User: The target is a phage tail protein from Arthrobacter, possibly just one domain of it. The binder is a nanobody of 113 residues. Both chains are numbered sequentially from their first residue.

Target sequence: MTASNDGCTGEGHYTLATSAVGPVPALPASTLGAGYTPKIGLVGTKVNAKVPTVSLMVWANEPKPSTDETFKDLALGDELTFRGYTLKITSICPGNTQFDLLTQAEPTD

Starting binder sequence: DVQLQASGGGSVQAGGSLRLSCVASQNLSDFPILGWYRQVPGSQRERVALIYGGSTDYAGSVEGRFTISRDNAKNSIYLQMNNLKPEDSAVYYCRAYRNDFYWGQGTQVTVSS

Computed backbone of the complex, before any changes:
């Protein structure tokens, strides 16, 4: 009777599915020179939990040094930032997630 | 929970080869991301190789020398390490990703000059 925790909204410009090599459409390349794009992989979704969540792994080999980061149990509306890309989780479904790209700025130094 | 058991480490001279194996307690065919990491004392674990979405990815320091592979029939992933260098000495860990993050127990690789 009470509202479900249905995180599978279907909203978001980017879709990332389990076992995909990346989101569709692809993330835009960096605009500040080298053209490298961080990679992102769907670790899994928990759609039956009280709060639906998605876990992601993001990584990049360029520019050096190589880095990676894992983001466990992001909820709808949560944001992550990696190498200047800020993503907002907009949908959490069985076997996929959707998100928007909020910013794509490389850190200044 | 998934249990991972790594093996195949040992001591070799520089230029040598080793093949690491990691056997899972459960079927690996459903795992979206599988990988090998390594750690030297006093440092954080670093990514060495991944399998994801039918693709592979390697750290630059091992590209061309290391090959990750998977055998779903044996519930195993492997790391073939060729042309080993002293800086490859580390404890190597396998990792599996499905809904959560799982680590295996490590196996020591020691490369002497």
């Amino acid at each position: 009777m009470t509202a479900s925790n249905d995180g599978c909204t279907g909203e978001g410009h980017y879709t990332l599915a389990t076992s995909a090599v990346g989101p569709v459409p692809a993330l835009p390349a960096s605009t500040l020179g080298a053209g490298y794009t961080p990679k992102i992989g769907l670790v899994g979704t928990k759609v039956n939990a009280k709060v639906p969540t998605v876990s992601l792994m993001v990584w990049a080999n360029e520019p050096k040094p190589s880095t990676d980061e894992t983001f466990k149990d992001l909820a709808l509306g949560d944001e992550l930032t990696f190498r200047g890309y800020t993503l907002k989780i907009t949908s959490i479904c069985p076997g996929n997630t959707q998100f928007d790209l909020l910013t794509q700025a490389e850190p200044t130094d | 929970d998934v249990q991972l058991q790594a093996s195949g480490g040992g001591s070799v001279q520089a230029g040598g080869s080793l093949r690491l194996s990691c056997v899972a307690s459960q079927n690996l065919s459903d795992f979206p991301i599988l990988g090998w990491y390594r750690q030297v004392p006093g440092s954080q674990r670093e990514r060495v190789a991944l399998i994801y979405g039918g693709s592979t990815d390697y750290a630059g320091s091992v590209e061309g020398r290391f090959t990750i592979s998977r055998d779903n029939a044996k519930n195993s992933i492997y790391l073939q390490m060729n042309n080993l260098k002293p800086e490859d000495s580390a404890v190597y860990y396998c990792r599996a990703y499905r809904n959560d993050f799982y680590w295996g127990q490590g196996t020591q690789v020691t490369v002497s000059s």

What does the binding site look like?

Model: It combines a strand surface with neighbouring loops. The target's Val21, Val43, Met57 and Trp59 offer greasy surface, while its Lys39, Lys64, Lys72 and Asp68 supply charge and Asn61 offers hydrogen bonds. In the starting binder, CDR2 covers much of this: Leu50 lies against Met57 and Trp59, Tyr52 against Val21 and Trp59, and Asp57 pairs with Lys39. CDR1 and CDR3 add contacts around Val43. All of these structures and binding outcomes are computed estimates, and only experiments could confirm them.

User: Take leucine 50 to valine with serine 55 to tyrosine, both in CDR2. Would this candidate outcompete the parent sequence for the target?

Model: No, it would plausibly lose, by the predictions. Leu50 rests on the target's Met57 and Trp59; Val50 keeps only a light touch on Met57. Ser55 grazes Val21, and Tyr55 finds no steady contact. Valine is probably too short to fill leucine's place, though the pair can't be separated. The parent is unchanged.

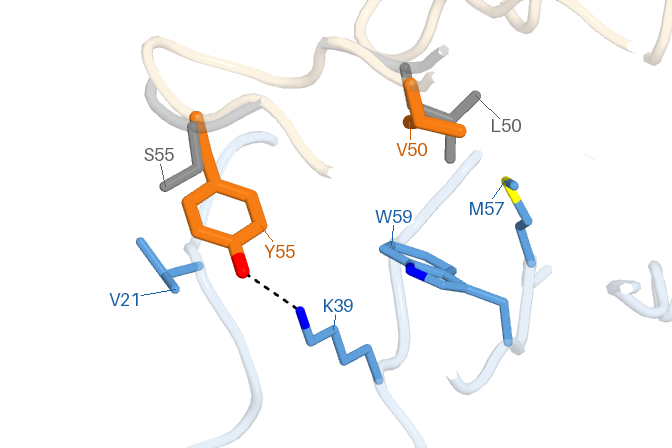
Leucine 50 to valine and serine 55 to tyrosine, near target Val21, Lys39, Met57 and Trp59; old side chains are gray, new ones orange, target residues blue. In every panel, a dashed line is a polar contact in that particular model; some don't hold up in repeat predictions, and the text doesn't count them.

User: Tyrosine 52 to phenylalanine and serine 55 to threonine, again in CDR2. Does this double substitution render the binder less effective?

Model: No, it is predicted to be more effective, and both changes enter the parent sequence. Tyr52 meets the target's Val21 and Trp59; Phe52 meets those plus Gly41, Leu42, Val43 and Met57. Thr55 settles against Val21, which Ser55 only grazed. Losing a polar hydroxyl probably suits this greasy surface, but the whole pose shifts too, and neither change can claim the credit.

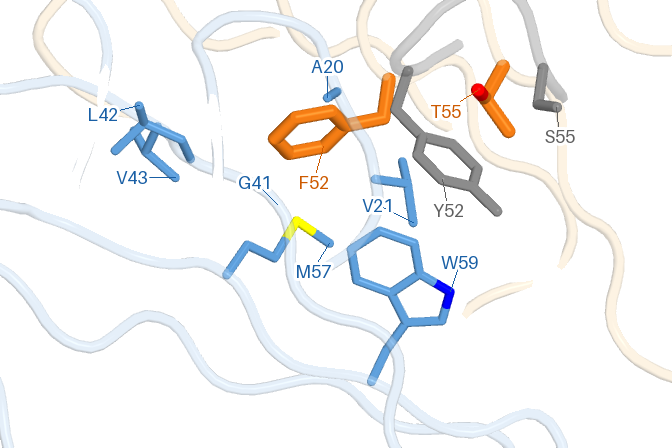
Tyrosine 52 to phenylalanine and serine 55 to threonine, beside target Val21, Leu42, Val43, Met57 and Trp59.

User: Next, aspartate 57 to glutamate with tyrosine 58 to methionine, at the end of CDR2. Does that weaken binding?

Model: Yes, the prediction is weaker binding, so the parent stays. Glu57 retains Asp57's salt bridge with the target's Lys39 and its hydrogen bonds to Trp59 and Asn61. Met58 loses Tyr58's slight touch on Asn61. The pose also moves, and framework Arg47 gives up a backbone hydrogen bond with Ser66. That shift may matter more than the charge, which is preserved.

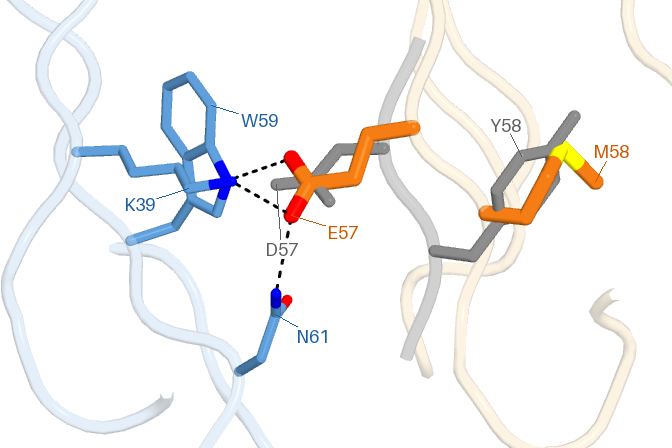
Aspartate 57 to glutamate and tyrosine 58 to methionine, near target Lys39, Trp59 and Asn61.

User: What about threonine 55 to leucine together with aspartate 57 to threonine? Would that candidate beat the parent sequence?

Model: Plausibly not; it is predicted to lose by a large margin. Leu55 swaps Thr55's contact with the target's Val21 for one with Ala20. Thr57 keeps only a faint touch on Trp59, giving up the Lys39 salt bridge and the hydrogen bonds to Trp59 and Asn61. Removing the negative charge opposite Lys39 is a likely cost, though leucine 55 may share the blame. Neither change is kept.

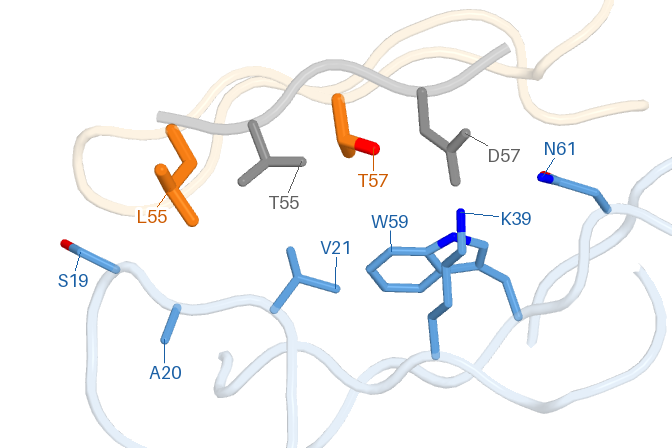
Threonine 55 to leucine and aspartate 57 to threonine, near target Ala20, Val21, Lys39, Trp59 and Asn61.

User: And aspartate 57 to histidine on its own: is the binder less effective with it?

Model: Yes, less effective, according to the predictions, and Asp57 stays. His57 lies against the target's Val21 and Trp59, but the salt bridge with Lys39 and the hydrogen bonds to Trp59 and Asn61 are gone. Histidine lacks aspartate's negative charge, so the new contacts probably don't repay the loss. This single substitution isolates the position.

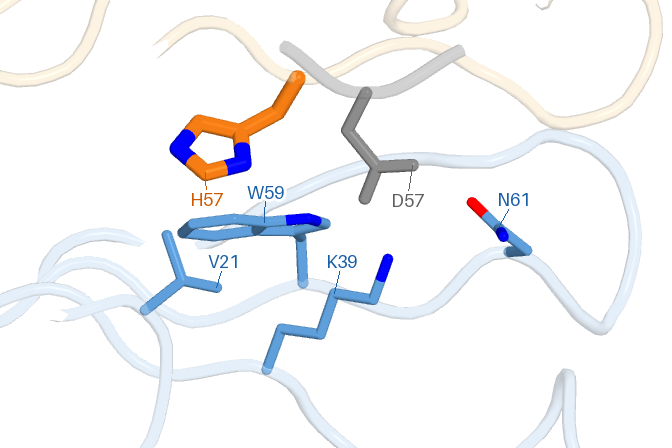
Aspartate 57 to histidine, near target Val21, Lys39, Trp59 and Asn61.

User: Consider tyrosine 58 to phenylalanine in CDR2 with tyrosine 97 to phenylalanine in CDR3. Does this weaken binding?

Model: Yes, it is expected to, and the parent keeps both tyrosines. Phe58 touches the target's Asn61 as lightly as Tyr58 did. Phe97 keeps Tyr97's contact with Val43 and adds Met57. Meanwhile Phe52 loses Leu42 and Val43, which may outweigh that gain.

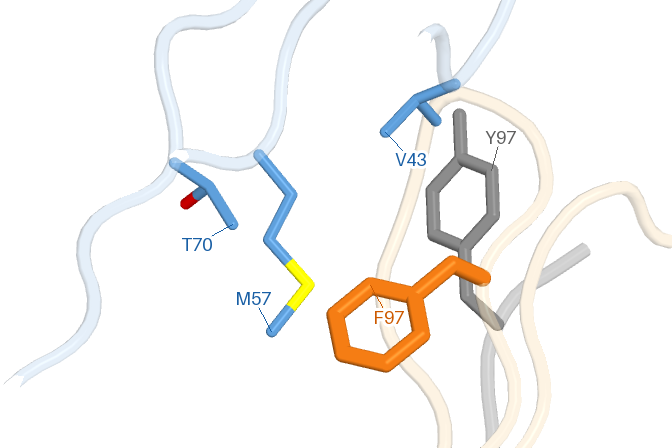
Tyrosine 97 to phenylalanine, near target Val43, Met57 and Thr70.

User: Aspartate 30 to asparagine, in CDR1. Would this candidate outcompete the parent sequence?

Model: Yes, plausibly it would, so Asn30 joins the parent sequence. Neither Asp30 nor Asn30 has a steady contact with the target. The recorded gain is elsewhere: framework Glu46 forms a salt bridge with the target's Lys64. Nothing in the contacts ties that directly to residue 30, so the predicted improvement remains unexplained.

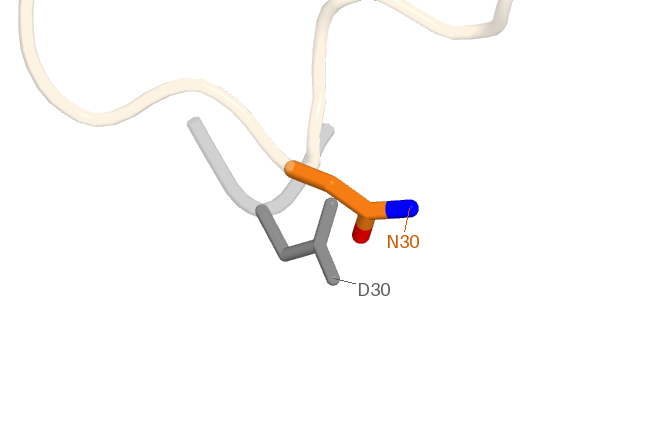
Aspartate 30 to asparagine, with no target residue close enough to be drawn.

User: Proline 32 to leucine in CDR1, plus glycine 54 to serine in CDR2. Is the binder rendered less effective?

Model: No, more effective, by prediction, and both substitutions are carried forward. In the current parent Pro32 has no steady contact; Leu32 lies against the target's Ser19 and Val43. Gly54's slight touch on Ser19 disappears with Ser54. Leucine's larger greasy side chain is the likelier source of the gain, though the two changes arrive together.

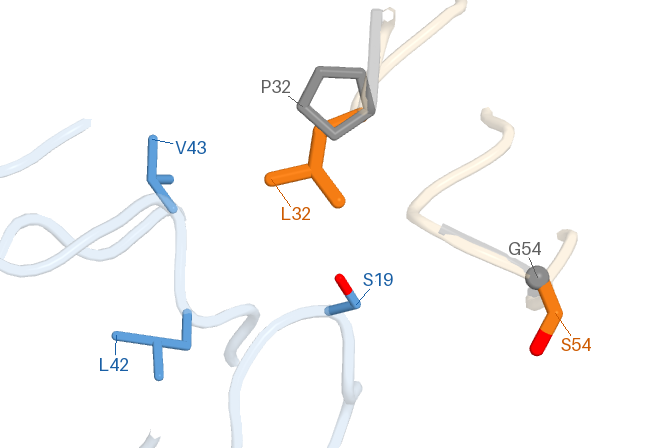
Proline 32 to leucine and glycine 54 to serine, near target Ser19, Leu42 and Val43.

User: Now phenylalanine 52 to threonine and alanine 59 to proline. Do they weaken binding?

Model: Yes, they are predicted to, and neither is kept. Phe52 spans the target's Ser19, Val21, Gly41, Leu42, Val43, Met57 and Trp59, whereas Thr52 meets only Ser19 and Ala20. Pro59 does sit more firmly against Asn61 than Ala59. Threonine is probably too small and polar to replace the aromatic ring, but proline's share is unknown.

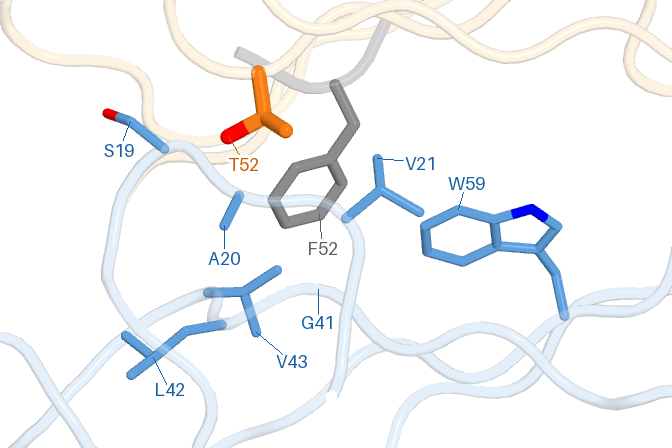
Phenylalanine 52 to threonine, near target Ser19, Ala20, Val21, Leu42, Val43 and Trp59.

User: Phenylalanine 52 to aspartate with tyrosine 58 to leucine: would that candidate beat the parent sequence?

Model: No, plausibly it would lose heavily. The modelling doesn't settle on a reliable placement, so no new contacts can be read for Asp52 or Leu58. What is at stake is Phe52's broad greasy contact and the hydrogen bond from Tyr58's backbone to the target's Asn61. A charged side chain is probably a poor fit for the surface Phe52 covers. The parent stands.

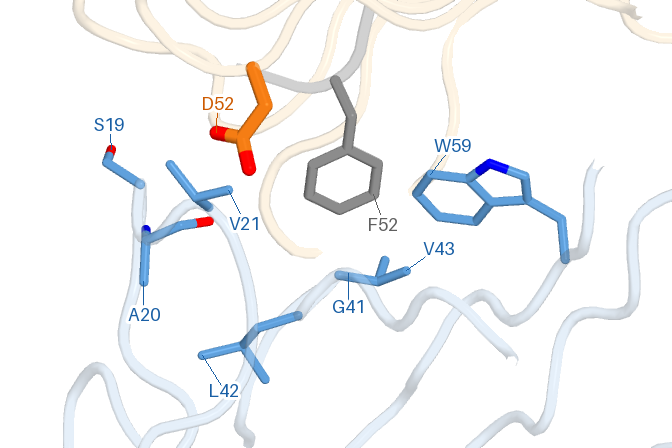
Phenylalanine 52 to aspartate, near target Val21, Leu42, Val43 and Trp59.

User: Does leucine 32 to glycine, alone, make the binder less effective?

Model: Yes, much less effective in the predictions, so Leu32 remains. Gly32 loses the contacts with the target's Ser19 and Val43. Phe52 also comes off Leu42, and Glu46 loses its salt bridge with Lys64. Glycine has no side chain to cover this surface, which probably accounts for at least part of the drop.

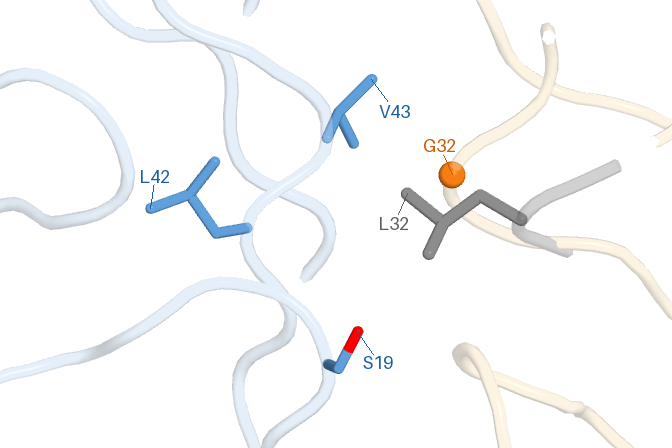
Leucine 32 to glycine, near target Ser19, Leu42 and Val43.

User: Serine 54 to arginine, in CDR2. Does it weaken binding?

Model: No, predicted binding looks unaffected. Neither Ser54 nor Arg54 makes a steady contact with the target, which fits the even result. With nothing gained, the parent keeps Ser54.

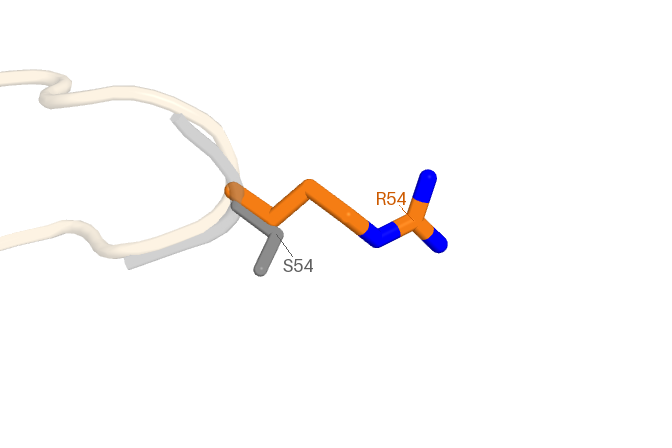
Serine 54 to arginine, with no target residue close enough to be drawn.

User: In CDR3, arginine 95 to serine and tyrosine 97 to lysine. Would this pair outcompete the parent sequence?

Model: No, plausibly it would lose by a wide margin. Arg95 forms a salt bridge with the target's Asp68, and Ser95 makes no steady contact. Lys97 still lies against Val43, as Tyr97 does. Losing the positive charge opposite Asp68 is a likely cost; lysine's charge beside a greasy valine may be another. Both original residues stay.

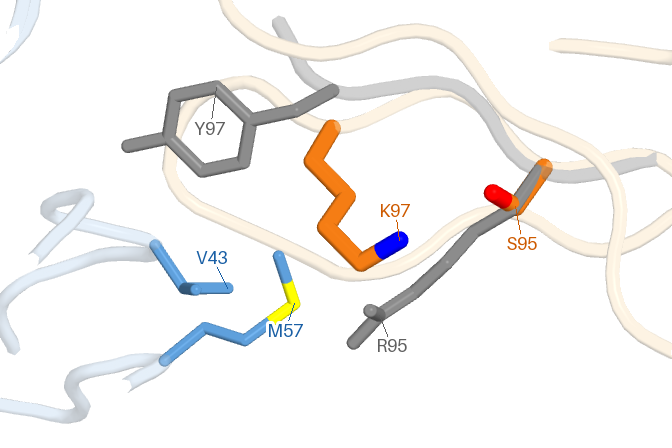
Arginine 95 to serine and tyrosine 97 to lysine, with the old binder laid onto the new pose, near target Val43 and Met57.

User: Tyrosine 97 to tryptophan and aspartate 100 to tryptophan, also in CDR3. Is the binder less effective with them?

Model: Yes, far less effective, the predictions suggest, and the parent is unchanged. Locally little differs: Trp97 still meets the target's Val43, and Trp100 still grazes Lys72. Elsewhere, Leu32 leaves Ser19 and Glu46 loses Lys64, while Arg47 gains a salt bridge with Asp68. Two bulky rings may disturb the neighbouring fit, but the contacts don't fully explain so large a drop.

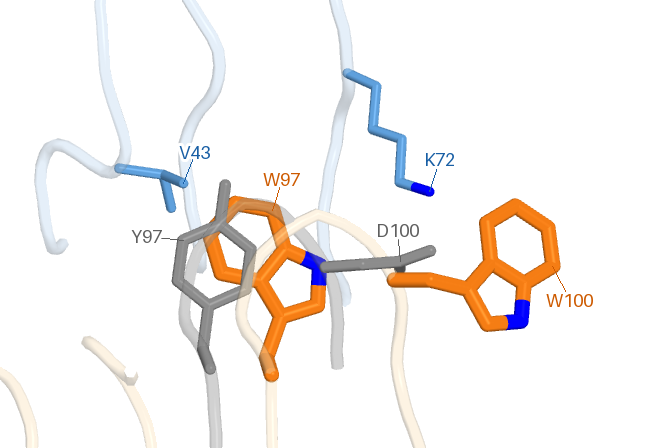
Tyrosine 97 to tryptophan and aspartate 100 to tryptophan, near target Val43 and Lys72.

User: Glycine 53 to leucine, in CDR2. Does that weaken binding?

Model: Yes, strongly, by prediction, so Gly53 stays. Leu53 lies against the target's Ser19, which Gly53 only grazes. Yet Leu32 and Phe52 both lose their own contacts with Ser19, and the Glu46 salt bridge with Lys64 goes too. The added bulk probably crowds out better-placed neighbours.

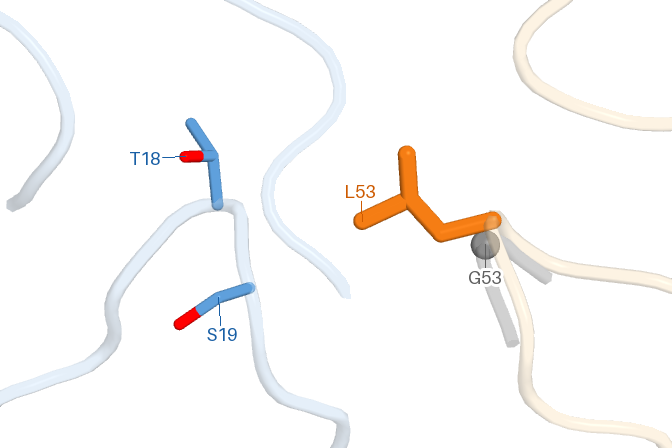
Glycine 53 to leucine, near target Thr18 and Ser19.

User: Leucine 28 to isoleucine in CDR1 and aspartate 100 to threonine in CDR3: would this candidate outcompete the parent sequence?

Model: Plausibly not; the two look evenly matched in the predictions. Neither Leu28 nor Ile28 has a steady contact with the target, and Thr100 loses only Asp100's faint touch on Lys72. So little contact changes that a level result is reasonable. The parent is retained.

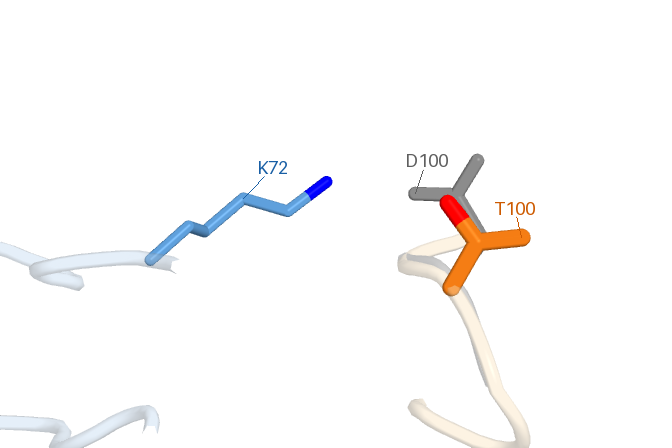
Aspartate 100 to threonine, near target Lys72.

User: Threonine 55 to tryptophan and arginine 95 to glutamate. Is the binder less effective as a result?

Model: Yes, less effective, as modelled, and neither substitution is adopted. Trp55 keeps the contact with the target's Val21 and adds Lys39. Glu95, however, loses Arg95's salt bridge with Asp68. Placing a negative charge where a positive one met Asp68 is probably unfavourable, even though Arg47 now pairs with Asp68.

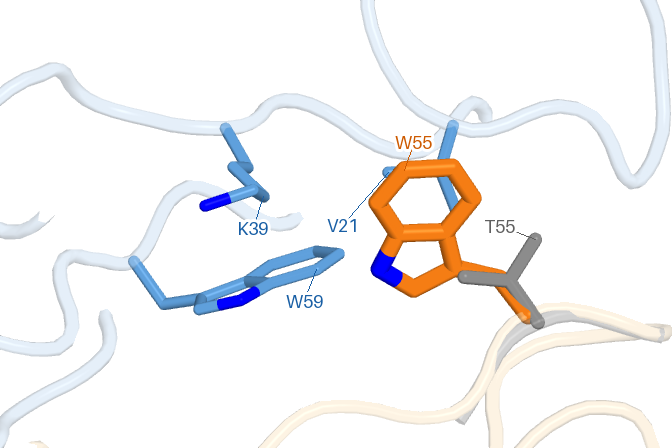
Threonine 55 to tryptophan, near target Val21, Lys39 and Trp59.

User: Phenylalanine 52 to isoleucine, alone. Does it weaken binding?

Model: Yes, it does so markedly in the predictions, and Phe52 stays. Ile52 holds on to the target's Val21 and Trp59 but loses Ser19, Gly41, Leu42, Val43 and Met57. Asp100 gains a salt bridge with Lys72, without rescuing the candidate. Isoleucine is greasy, but it probably lacks the reach of the aromatic ring.

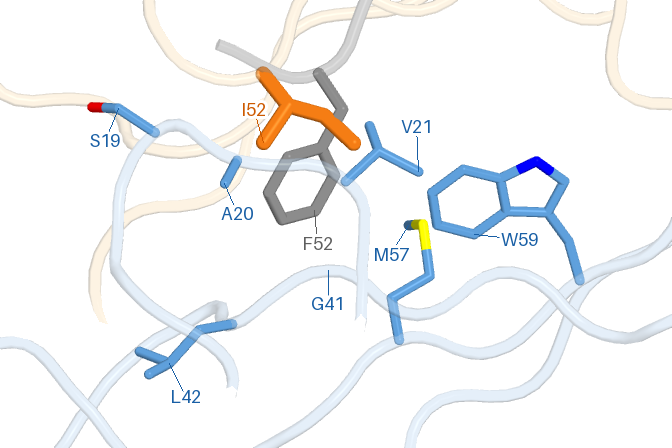
Phenylalanine 52 to isoleucine, near target Ser19, Val21, Leu42, Met57 and Trp59.

User: Which sequence is the best overall?

Model: The parent sequence as it now stands, carrying Asn30, Leu32, Phe52, Ser54 and Thr55. It is predicted to bind far better than the starting binder.

Best binder sequence: DVQLQASGGGSVQAGGSLRLSCVASQNLSNFLILGWYRQVPGSQRERVALIFGSTTDYAGSVEGRFTISRDNAKNSIYLQMNNLKPEDSAVYYCRAYRNDFYWGQGTQVTVSS

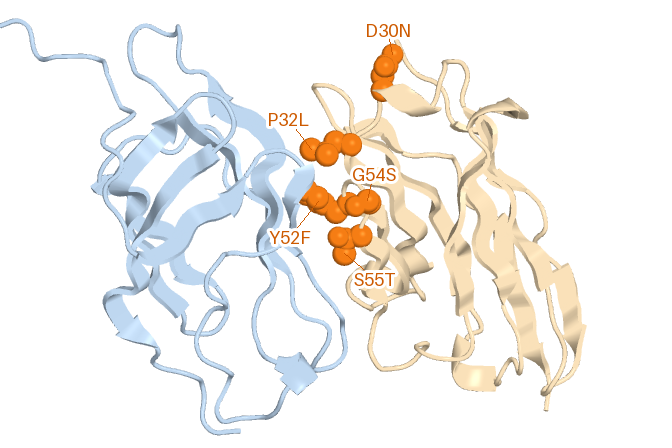
The whole complex, target pale blue and binder pale orange, with the side chains that differ from the start as orange spheres.

User: So what does this target want from a binder?

Model: The predictions favor a broad aromatic side chain at position 52, facing the target's Val21, Val43, Met57 and Trp59. Phenylalanine does best there; isoleucine alone falls far behind, and threonine and aspartate lose in pairs. Position 32 favors a greasy side chain such as leucine, not glycine.

Charge needs matching. Aspartate 57 suits Lys39, and histidine alone is worse; glutamate keeps the contacts but loses alongside methionine 58. Arginine 95 suits Asp68, though both replacements were tested in pairs.

Keep glycine at 53, where leucine costs a lot. Threonine at 55, leucine at 50 and tyrosine at 97 also look best kept, with less certainty, because their replacements were all tested in pairs. Position 54 tolerates serine or arginine. Asparagine 30 is favored for reasons the contacts don't show. Above all, avoid new contacts that cost Phe52 or Leu32 theirs.